A proline in a surface loop of 7-carboxy-7-deazaguanine synthase (QueE) from Hyperthermus butylicus marked the site studied here, a nonpolar patch bordered by glutamates and arginines. A 99-residue helical minibinder was varied against it. All structures and binding outcomes were computed predictions, and none was measured experimentally.

Target sequence: MSRSARRKTSALNTVLRVVEVFASIQGEGPFTGTYSVFVRLAGCNLRCPFCDTRYAWSLEAGKPLGVEELVEEIARYEPSLVVITGGEPLLQRHPLNSLVEGLESLGLRVQLETNGILPAPARDEQLWRVYHVVSPKDVPVRVPGAKLHPSWVDYARATGRAWFKFLVANEQHVREVAEYVAKLGIPRSRVYIMPLTPEKLDMKELLELHSRIASLAVKWRLNFSPRLHLLVQLP

Starting binder: SEFLRLAKIYQRAAERALRKGDYEKAVYYLYLVADLALEKGDLELAIEYLEKAAEIAQRANLRELEARVYELLARVYEALGDKEKAEEYRRKAEEIREG

Predicted structure:
Amino acid sequence: MSRSARRKTSALNTVLRVVEVFASIQGEGPFTGTYSVFVRLAGCNLRCPFCDTRYAWSLEAGKPLGVEELVEEIARYEPSLVVITGGEPLLQRHPLNSLVEGLESLGLRVQLETNGILPAPARDEQLWRVYHVVSPKDVPVRVPGAKLHPSWVDYARATGRAWFKFLVANEQHVREVAEYVAKLGIPRSRVYIMPLTPEKLDMKELLELHSRIASLAVKWRLNFSPRLHLLVQLP
Amino acid sequence: SEFLRLAKIYQRAAERALRKGDYEKAVYYLYLVADLALEKGDLELAIEYLEKAAEIAQRANLRELEARVYELLARVYEALGDKEKAEEYRRKAEEIREG
Repeated sequence: MSRSARRKTSALNTVLRVVEVFASIQGEGPFTGTYSVFVRLAGCNLRCPFCDTRYAWSLEAGKPLGVEELVEEIARYEPSLVVITGGEPLLQRHPLNSLVEGLESLGLRVQLETNGILPAPARDEQLWRVYHVVSPKDVPVRVPGAKLHPSWVDYARATGRAWFKFLVANEQHVREVAEYVAKLGIPRSRVYIMPLTPEKLDMKELLELHSRIASLAVKWRLNFSPRLHLLVQLP
Repeated sequence: SEFLRLAKIYQRAAERALRKGDYEKAVYYLYLVADLALEKGDLELAIEYLEKAAEIAQRANLRELEARVYELLARVYEALGDKEKAEEYRRKAEEIREG
């Protein structure tokens, strides 16, 4: 086999640490409502106090899966969107690029969820061509060590394939987001605010929180992200 | 009122977290209640929740959250016009971040 063919075969045998794969609805951000397969990767570079997926923090929480096997498993769901999430998926950047290559060869749309601490994709990465929802954790929620890498703003401007989603609990948080995105030169059309949603809310509480944050989104001329899967009781 | 309904959401979330021994979530949600109170100018209520959050954070050795609670206490005392207390809490937060 040629060196190029061997390298492609080796990349397809690359291993990812995967916590779970499941079908559901994308409940957040610009692709809300889309029938999706979620791939949750192990490992995170943050320990957010409000995290609802703490079981993905450790790399050891993931099982090793070959990229080729994972592509085949995902394809069987016939998804409209493949959502790669975690922990922080970019901690497994090299095999993640291999997964993206395999998924795109089948014509599957891919969206990555990231906290934006690690740099945005380079032009020669497979990740360059996919969609990204970047959720900074430095403002307004102020998680230590969560500084957004500036390359994400450049990437969004160059490609149009990144959106920025912020957890907020009140109007002061929304004001901070507005100031932050203005300072970085992020247009409002790429910004989502989403309710910081505790676990185990009853439906009345969940709707009240959504209603308040949605009203603030209108007031501040920002996009609103629901937690739709919570409203319709899907994983 | 809308403020009271939102404050109750985070207050009950903090209570649930305490019952499960999740002190990080409990402190963070009490902090959010206080942040809401400050937004509405109820400084006494903000102090009440922040003092509870500080006690829990200190006993549970949650240094980063303890520092954040002190930072918000400093903002609340600044809003009260008590510059001495505001500076005291800023210093407390800085000591944690430097240690």

The proline, target Pro198, lay against binder Tyr10, Ala13 and Tyr29. Binder helix 1 followed the target helix bearing Glu205, Glu208, Leu209 and Arg212. Helix 2 reached from target Pro49 and Phe50 across Leu196 and Ala169 to His173, and helix 4 met the target loop around Arg142. Each variant was made from the current lead, the best binder up to that point, and compared with it.

Asp35Glu with Leu72Trp was predicted to boost binding, and this variant became the current lead. In binder helix 2, Glu35 kept the hydrogen bonds that aspartate had made to target Asn170 and His173, while neighbouring Leu36 lost its contact with Asn170. Position 72, in helix 4, had no persistent target contact with either side chain. The longer glutamate may have reached its partners more comfortably, but the two changes were not tested separately.

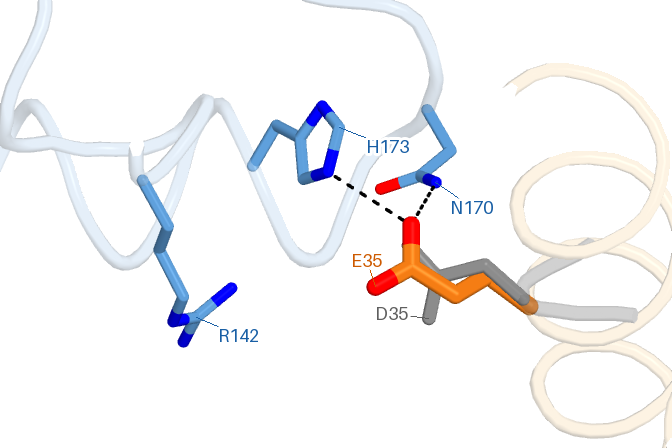
Asp35Glu is shown with the old side chain in gray, the new one in orange, and target Arg142, Asn170 and His173 in blue. These views use one predicted model apiece and draw its polar contacts as dashes; a bond that most other predictions lack is treated as absent in the text.

Trp72Met improved predicted binding and was carried forward. Methionine stayed clear of the target, as tryptophan had, yet binder Lys25 gained contact with target Arg54, Glu35 settled against target His173, and Arg68 hydrogen-bonded to the backbone of target Val141. The effect was presumably indirect, with a smaller, more flexible side chain perhaps letting the helices sit better.

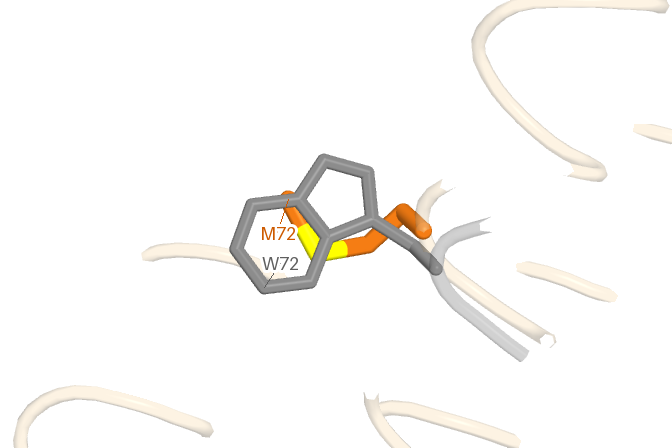
Trp72Met is shown with no target residue near enough to draw.

Tyr29Phe with Met72Leu left predicted binding essentially unchanged, and the current lead was kept. In helix 2, phenylalanine covered target Pro198 just as tyrosine had, suggesting that this contact needed no hydroxyl group. Leu72 remained away from the target. At target Arg212, packing by binder Phe3 replaced packing by Glu2.

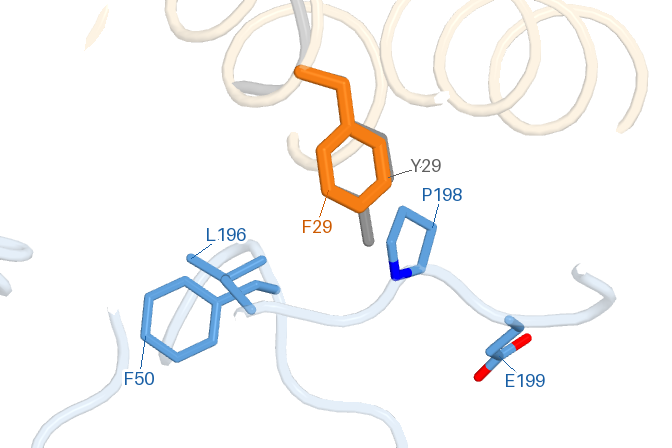
Tyr29Phe is shown with target Phe50, Leu196, Pro198 and Glu199.

Arg68Tyr with Met72Leu ranked about level with the current lead and was not adopted. From helix 4, arginine had rested against target Arg142 and hydrogen-bonded to the backbones of Val141 and Arg142. Tyrosine preserved the interactions with Arg142 but not the bond to Val141. Binder Glu35 gained a salt bridge to Arg142, while Glu24 lost contact with target Pro49, so gains and losses may have balanced.

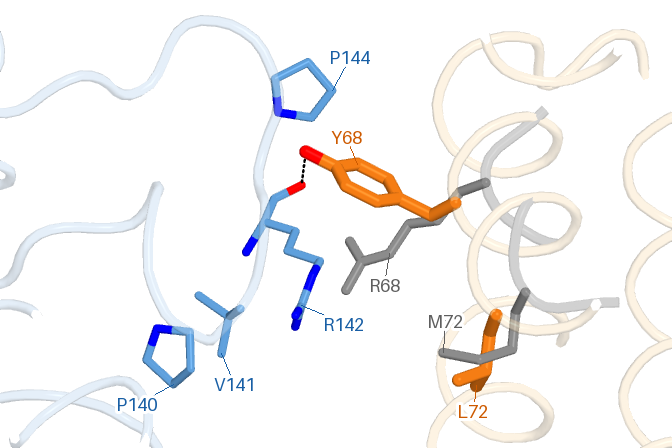
Arg68Tyr and Met72Leu appear with target Pro140, Val141, Arg142 and Pro144.

Leu32Ile with Met72Leu gave a slightly better predicted binder, which became the current lead. In the middle of helix 2, isoleucine met the same nonpolar target residues as leucine, Ala169 and Leu196, and position 72 again made no lasting contact. Binder Tyr10 picked up target Leu209, while Lys25 no longer leaned on target Arg54. The small gain could not be assigned to either change.

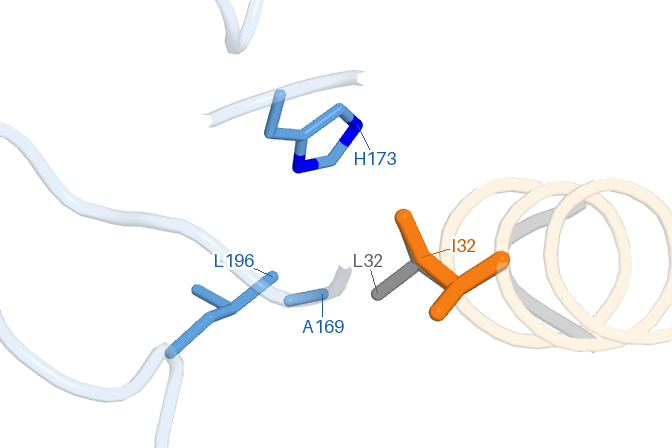
Leu32Ile is shown beside target Ala169, His173 and Leu196.

Val27Ile, Ile32Leu and Leu38Glu together lowered predicted affinity and were discarded. Leu32 still covered target Ala169 and Leu196, and positions 27 and 38, also in helix 2, had no regular target partner before or after. Binder Ile9, Tyr10 and Glu24 lost contact with target Glu208, Leu209 and Pro49, respectively, although other contacts formed. Altered packing within the binder was a possible cause, but no single change was isolated.

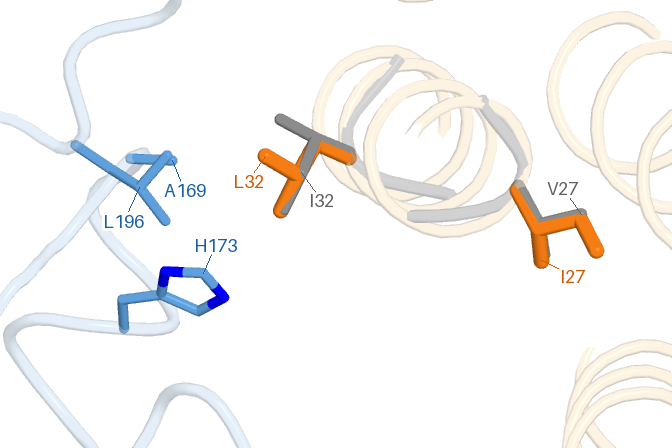
Ile32Leu and Val27Ile are shown with target Ala169, His173 and Leu196.

With Ile32Leu and Glu64Tyr, predicted binding was about the same, so the current lead stood. Position 32 kept its nonpolar partners, and Tyr64 in helix 4 lay against target Pro144 as glutamate had. Aromatic rings often pair well with proline, but no net advantage appeared here. Binder Lys25 gained contacts with target Pro49 and Phe50, while Tyr28 lost its contact with Pro49.

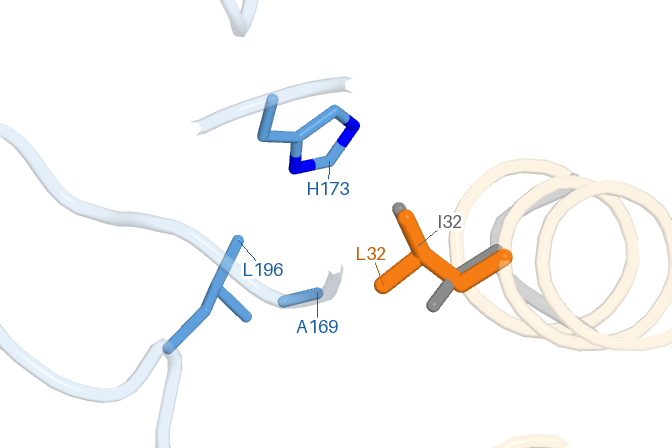
Ile32Leu appears next to target Ala169, His173 and Leu196.

Lys20Arg with Ile32Leu was predicted to diminish binding and was not kept. In helix 1, lysine had only grazed target Glu199, whereas arginine lay against it and formed a salt bridge. However, binder Asp22 now sat near that same negative charge, and Tyr10 lost target Leu209. Leu32 made the same contacts as isoleucine. Charge repulsion and lost packing may have outweighed the added ion pairing.

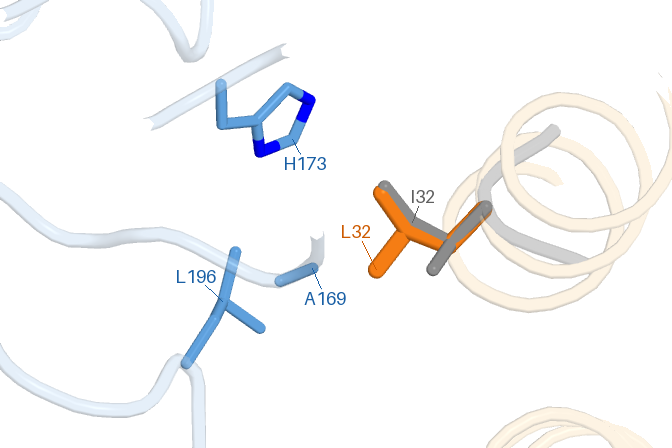
Target Ala169, His173 and Leu196 are drawn around Ile32Leu.

Glu24Met with Tyr29Val made no appreciable difference to predicted affinity and was set aside. Methionine retained the contact of glutamate with target Pro49, while the smaller valine touched target Phe50 in place of Pro198. Binder Arg12 gained a salt bridge to target Glu199 as Arg16 lost its hydrogen bond to that residue's backbone. An aromatic ring at position 29 thus seemed dispensable, at least in this pairing.

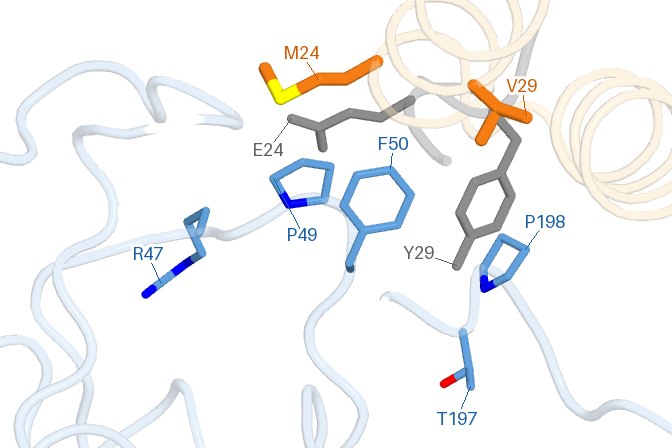
Tyr29Val and Glu24Met are shown with target Arg47, Pro49, Phe50, Thr197 and Pro198.

The variant combining Phe3Met, Ile32Leu and Arg68Leu ranked better and became the current lead. Binder Arg68 had hydrogen-bonded to the backbone of target Val141, but had also held a positive charge near target Arg142. Leucine gave up the bond and kept the packing against Arg142 without the repulsion. Position 3 had no stable target contact either way, and position 32 kept its partners. Salt bridges also formed from binder Lys20 to target Glu199 and from binder Glu24 to target Arg54. Relief of repulsion was a plausible contributor, though Arg68Leu was not tested alone.

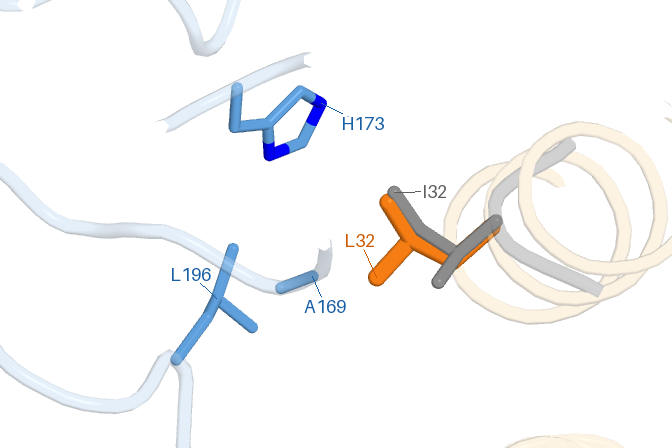
Ile32Leu is viewed with target Ala169, His173 and Leu196.

Tyr29Ile, Tyr31Asp and Glu35Leu produced a far poorer predicted binder, which was rejected. Glu35 had formed a salt bridge with target Arg142 and hydrogen bonds with Asn170 and His173. Leucine could make none of these and kept only the packing against His173. Asp31 lost the tyrosine's glancing contact with Arg142, and Ile29 touched target Phe50 as well as Pro198. The binder shifted on the target, with Leu6, Ile9 and Tyr10 losing contact with target Leu209, Leu201 and Ala169, respectively. Loss of the polar network at position 35 was a likely cause, although the other changes may have contributed.

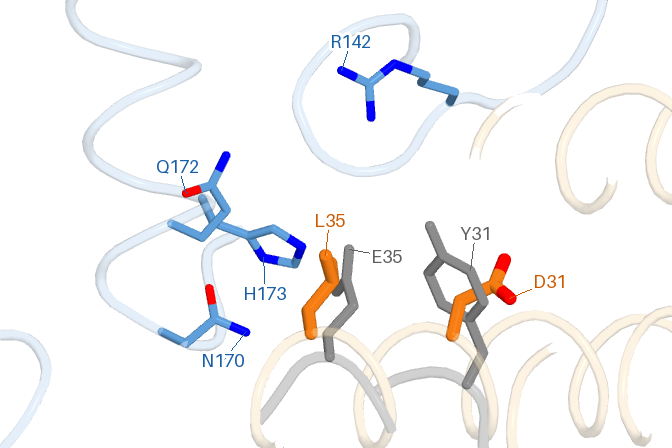
Glu35Leu and Tyr31Asp are shown with target Arg142, Asn170, Gln172 and His173.

Arg5His, Ile9His, Arg16Gln, Glu24Tyr and Leu68Tyr together sharply reduced predicted binding, and none was retained. His5 lost the salt bridge to target Glu208, Gln16 lost the hydrogen bond to the backbone of target Glu199, and Tyr24 reached target Pro144 but gave up the salt bridge to Arg54. His9 made new hydrogen bonds to target Glu199 and Glu205 but left the nonpolar Leu201. Tyr68 still lay against target Arg142. Binder Leu6 and Tyr10 also lost packing, suggesting a general loosening of helix 1 that could not be traced to one change.

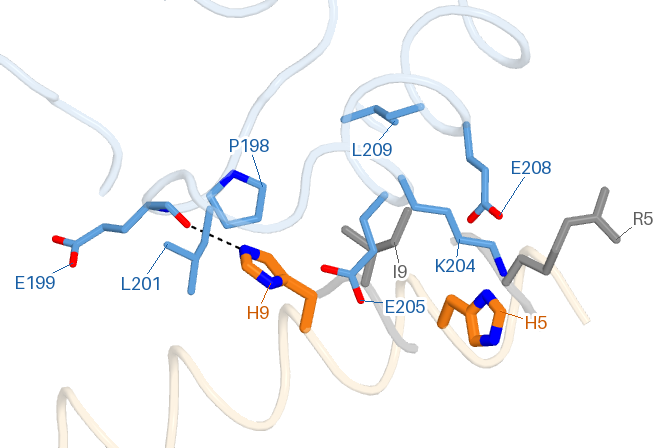
Ile9His and Arg5His appear with target Pro198, Glu199, Leu201, Lys204, Glu205, Glu208 and Leu209.

Met3Phe, Glu24Asp and Glu71Asp left the ranking much as it was, and the current lead remained. The shorter Asp24 kept the salt bridge to target Arg54 but no longer touched Pro49. Positions 3 and 71 did not consistently engage the target in either form. Binder Asp22 lost its own salt bridge to Arg54, with no evident net cost.

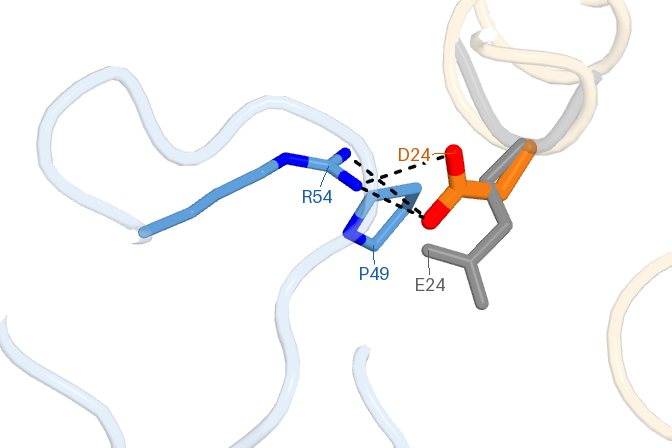
Glu24Asp is shown with target Pro49 and Arg54.

For Leu6Ile with Glu24Asp and Glu71Asp, predicted affinity was comparable to that of the current lead, which was retained. In helix 1, isoleucine kept the contacts with target Leu209 and Arg212 and added Glu208. Asp24 held both target Pro49 and Arg54, and Asp71 stayed off the interface. Loss of the salt bridges made by binder Lys20 and Asp22 may have offset the extra packing.

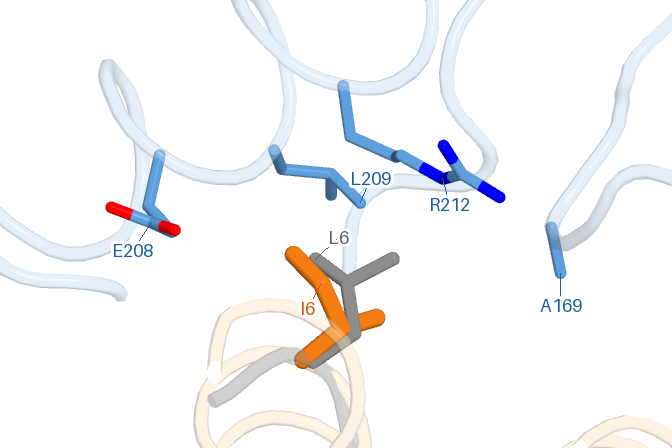
Leu6Ile is shown with target Ala169, Glu208, Leu209 and Arg212.

Leu6Ile, Leu18Arg, Glu24Asp, Glu64Gln and Glu71Asp gave slightly higher predicted affinity, and all were carried forward. Ile6 again added target Glu208, Asp24 kept target Pro49 and Arg54, and binder Tyr10 regained target Leu209. Only Leu18Arg and Glu64Gln distinguished this variant from the preceding one, pointing to one or both as the source of the small gain. Their own contacts did not explain it, since position 18 stayed clear of the target and Gln64 met target Pro144 as glutamate had.

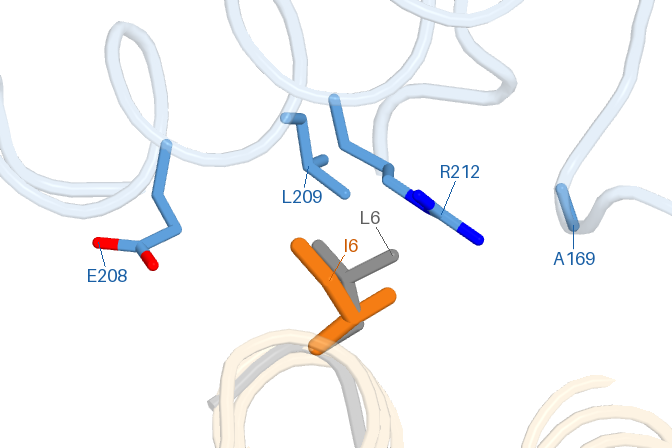
Target Ala169, Glu208, Leu209 and Arg212 are drawn around Leu6Ile.

Lys25Ile ranked slightly worse and was dropped. In helix 2, lysine had lain against target Arg54, despite their like charges, while forming a salt bridge with target Glu199. Isoleucine kept the packing and removed the repulsion but lost the salt bridge, and binder Asp24 and Leu65 both lost contact with target Pro49. The lysine's attraction to Glu199 may have been worth a little more than the cost of sitting near Arg54.

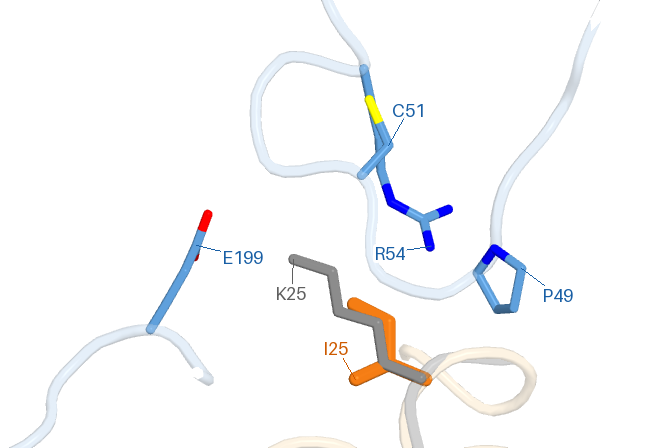
Lys25Ile is shown with target Pro49, Cys51, Arg54 and Glu199.

After Met3Phe, Arg18Met and Leu38Glu, predicted binding was effectively unchanged, and the variant was not taken up. None of these positions made sustained contact with the target before or after. Binder Arg16 gained packing against target Lys200, while Glu2 and Ile6 lost theirs against target Arg212. The result suggested that arginine was not specifically required at position 18.

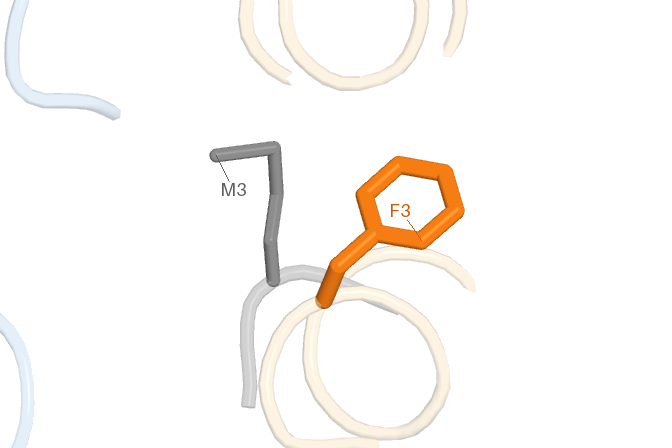
Met3Phe appears without target residues, none being close enough to draw.

Arg16His ranked about the same as the current lead and did not replace it. Arginine had reached from helix 1 to hydrogen-bond with the backbone of target Glu199, whereas the shorter histidine found no consistent partner. Because this change was made alone, it suggested that the bond contributed little.

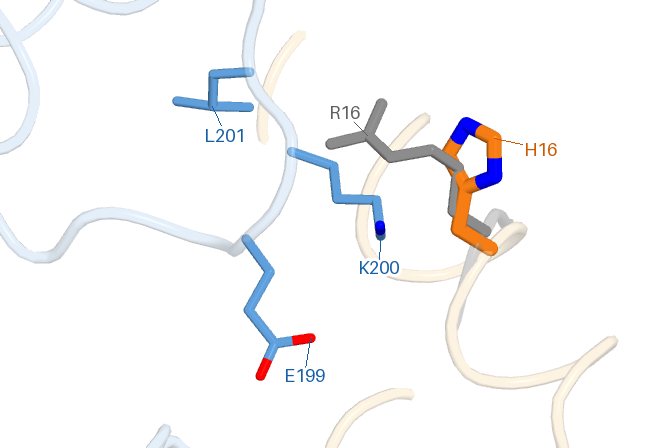
Arg16His is shown with target Glu199, Lys200 and Leu201.

The best design overall carried Phe3Met, Leu6Ile, Leu18Arg, Glu24Asp, Asp35Glu, Glu64Gln, Arg68Leu and Glu71Asp, with positions 32 and 72 back at their original leucines. It ranked far better than the starting binder, and its interface was predicted with confidence.

Final binder: SEMLRIAKIYQRAAERARRKGDYDKAVYYLYLVAELALEKGDLELAIEYLEKAAEIAQRANLRQLEALVYDLLARVYEALGDKEKAEEYRRKAEEIREG

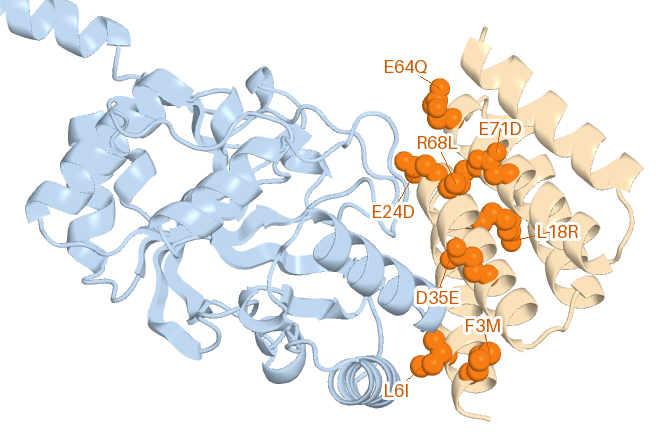
The final complex is shown with the target in pale blue, the binder in pale orange, and side chains that differ from the start as orange spheres.

The predictions favored a nonpolar centre surrounded by matched charges. Binder positions 6 and 9 supplied aliphatic side chains near target Leu209 and Leu201, Tyr10 covered target Ala169 and Pro198, and Tyr28 covered target Pro49 and Phe50, although neither tyrosine was varied. Either leucine or isoleucine served at binder position 32, over target Ala169 and Leu196. Among the polar contacts, the favored designs placed Glu35 against target Arg142, Asn170 and His173, an acid at position 24 against target Arg54, Lys25 against target Glu199, and Arg5 and Arg12 against target Glu208 and Glu205. The best design had an uncharged leucine at position 68 beside target Arg142, while binder positions 16, 29 and 64 tolerated alternatives.

The predictions most strongly disfavored combinations that removed the acid at binder position 35 or stripped salt bridges and aliphatic packing from helix 1. They also favored keeping the positive charge at position 25 and avoiding tryptophan at position 72. An added contact was not enough by itself to improve predicted binding, and had to be weighed against nearby like charges and the packing lost elsewhere.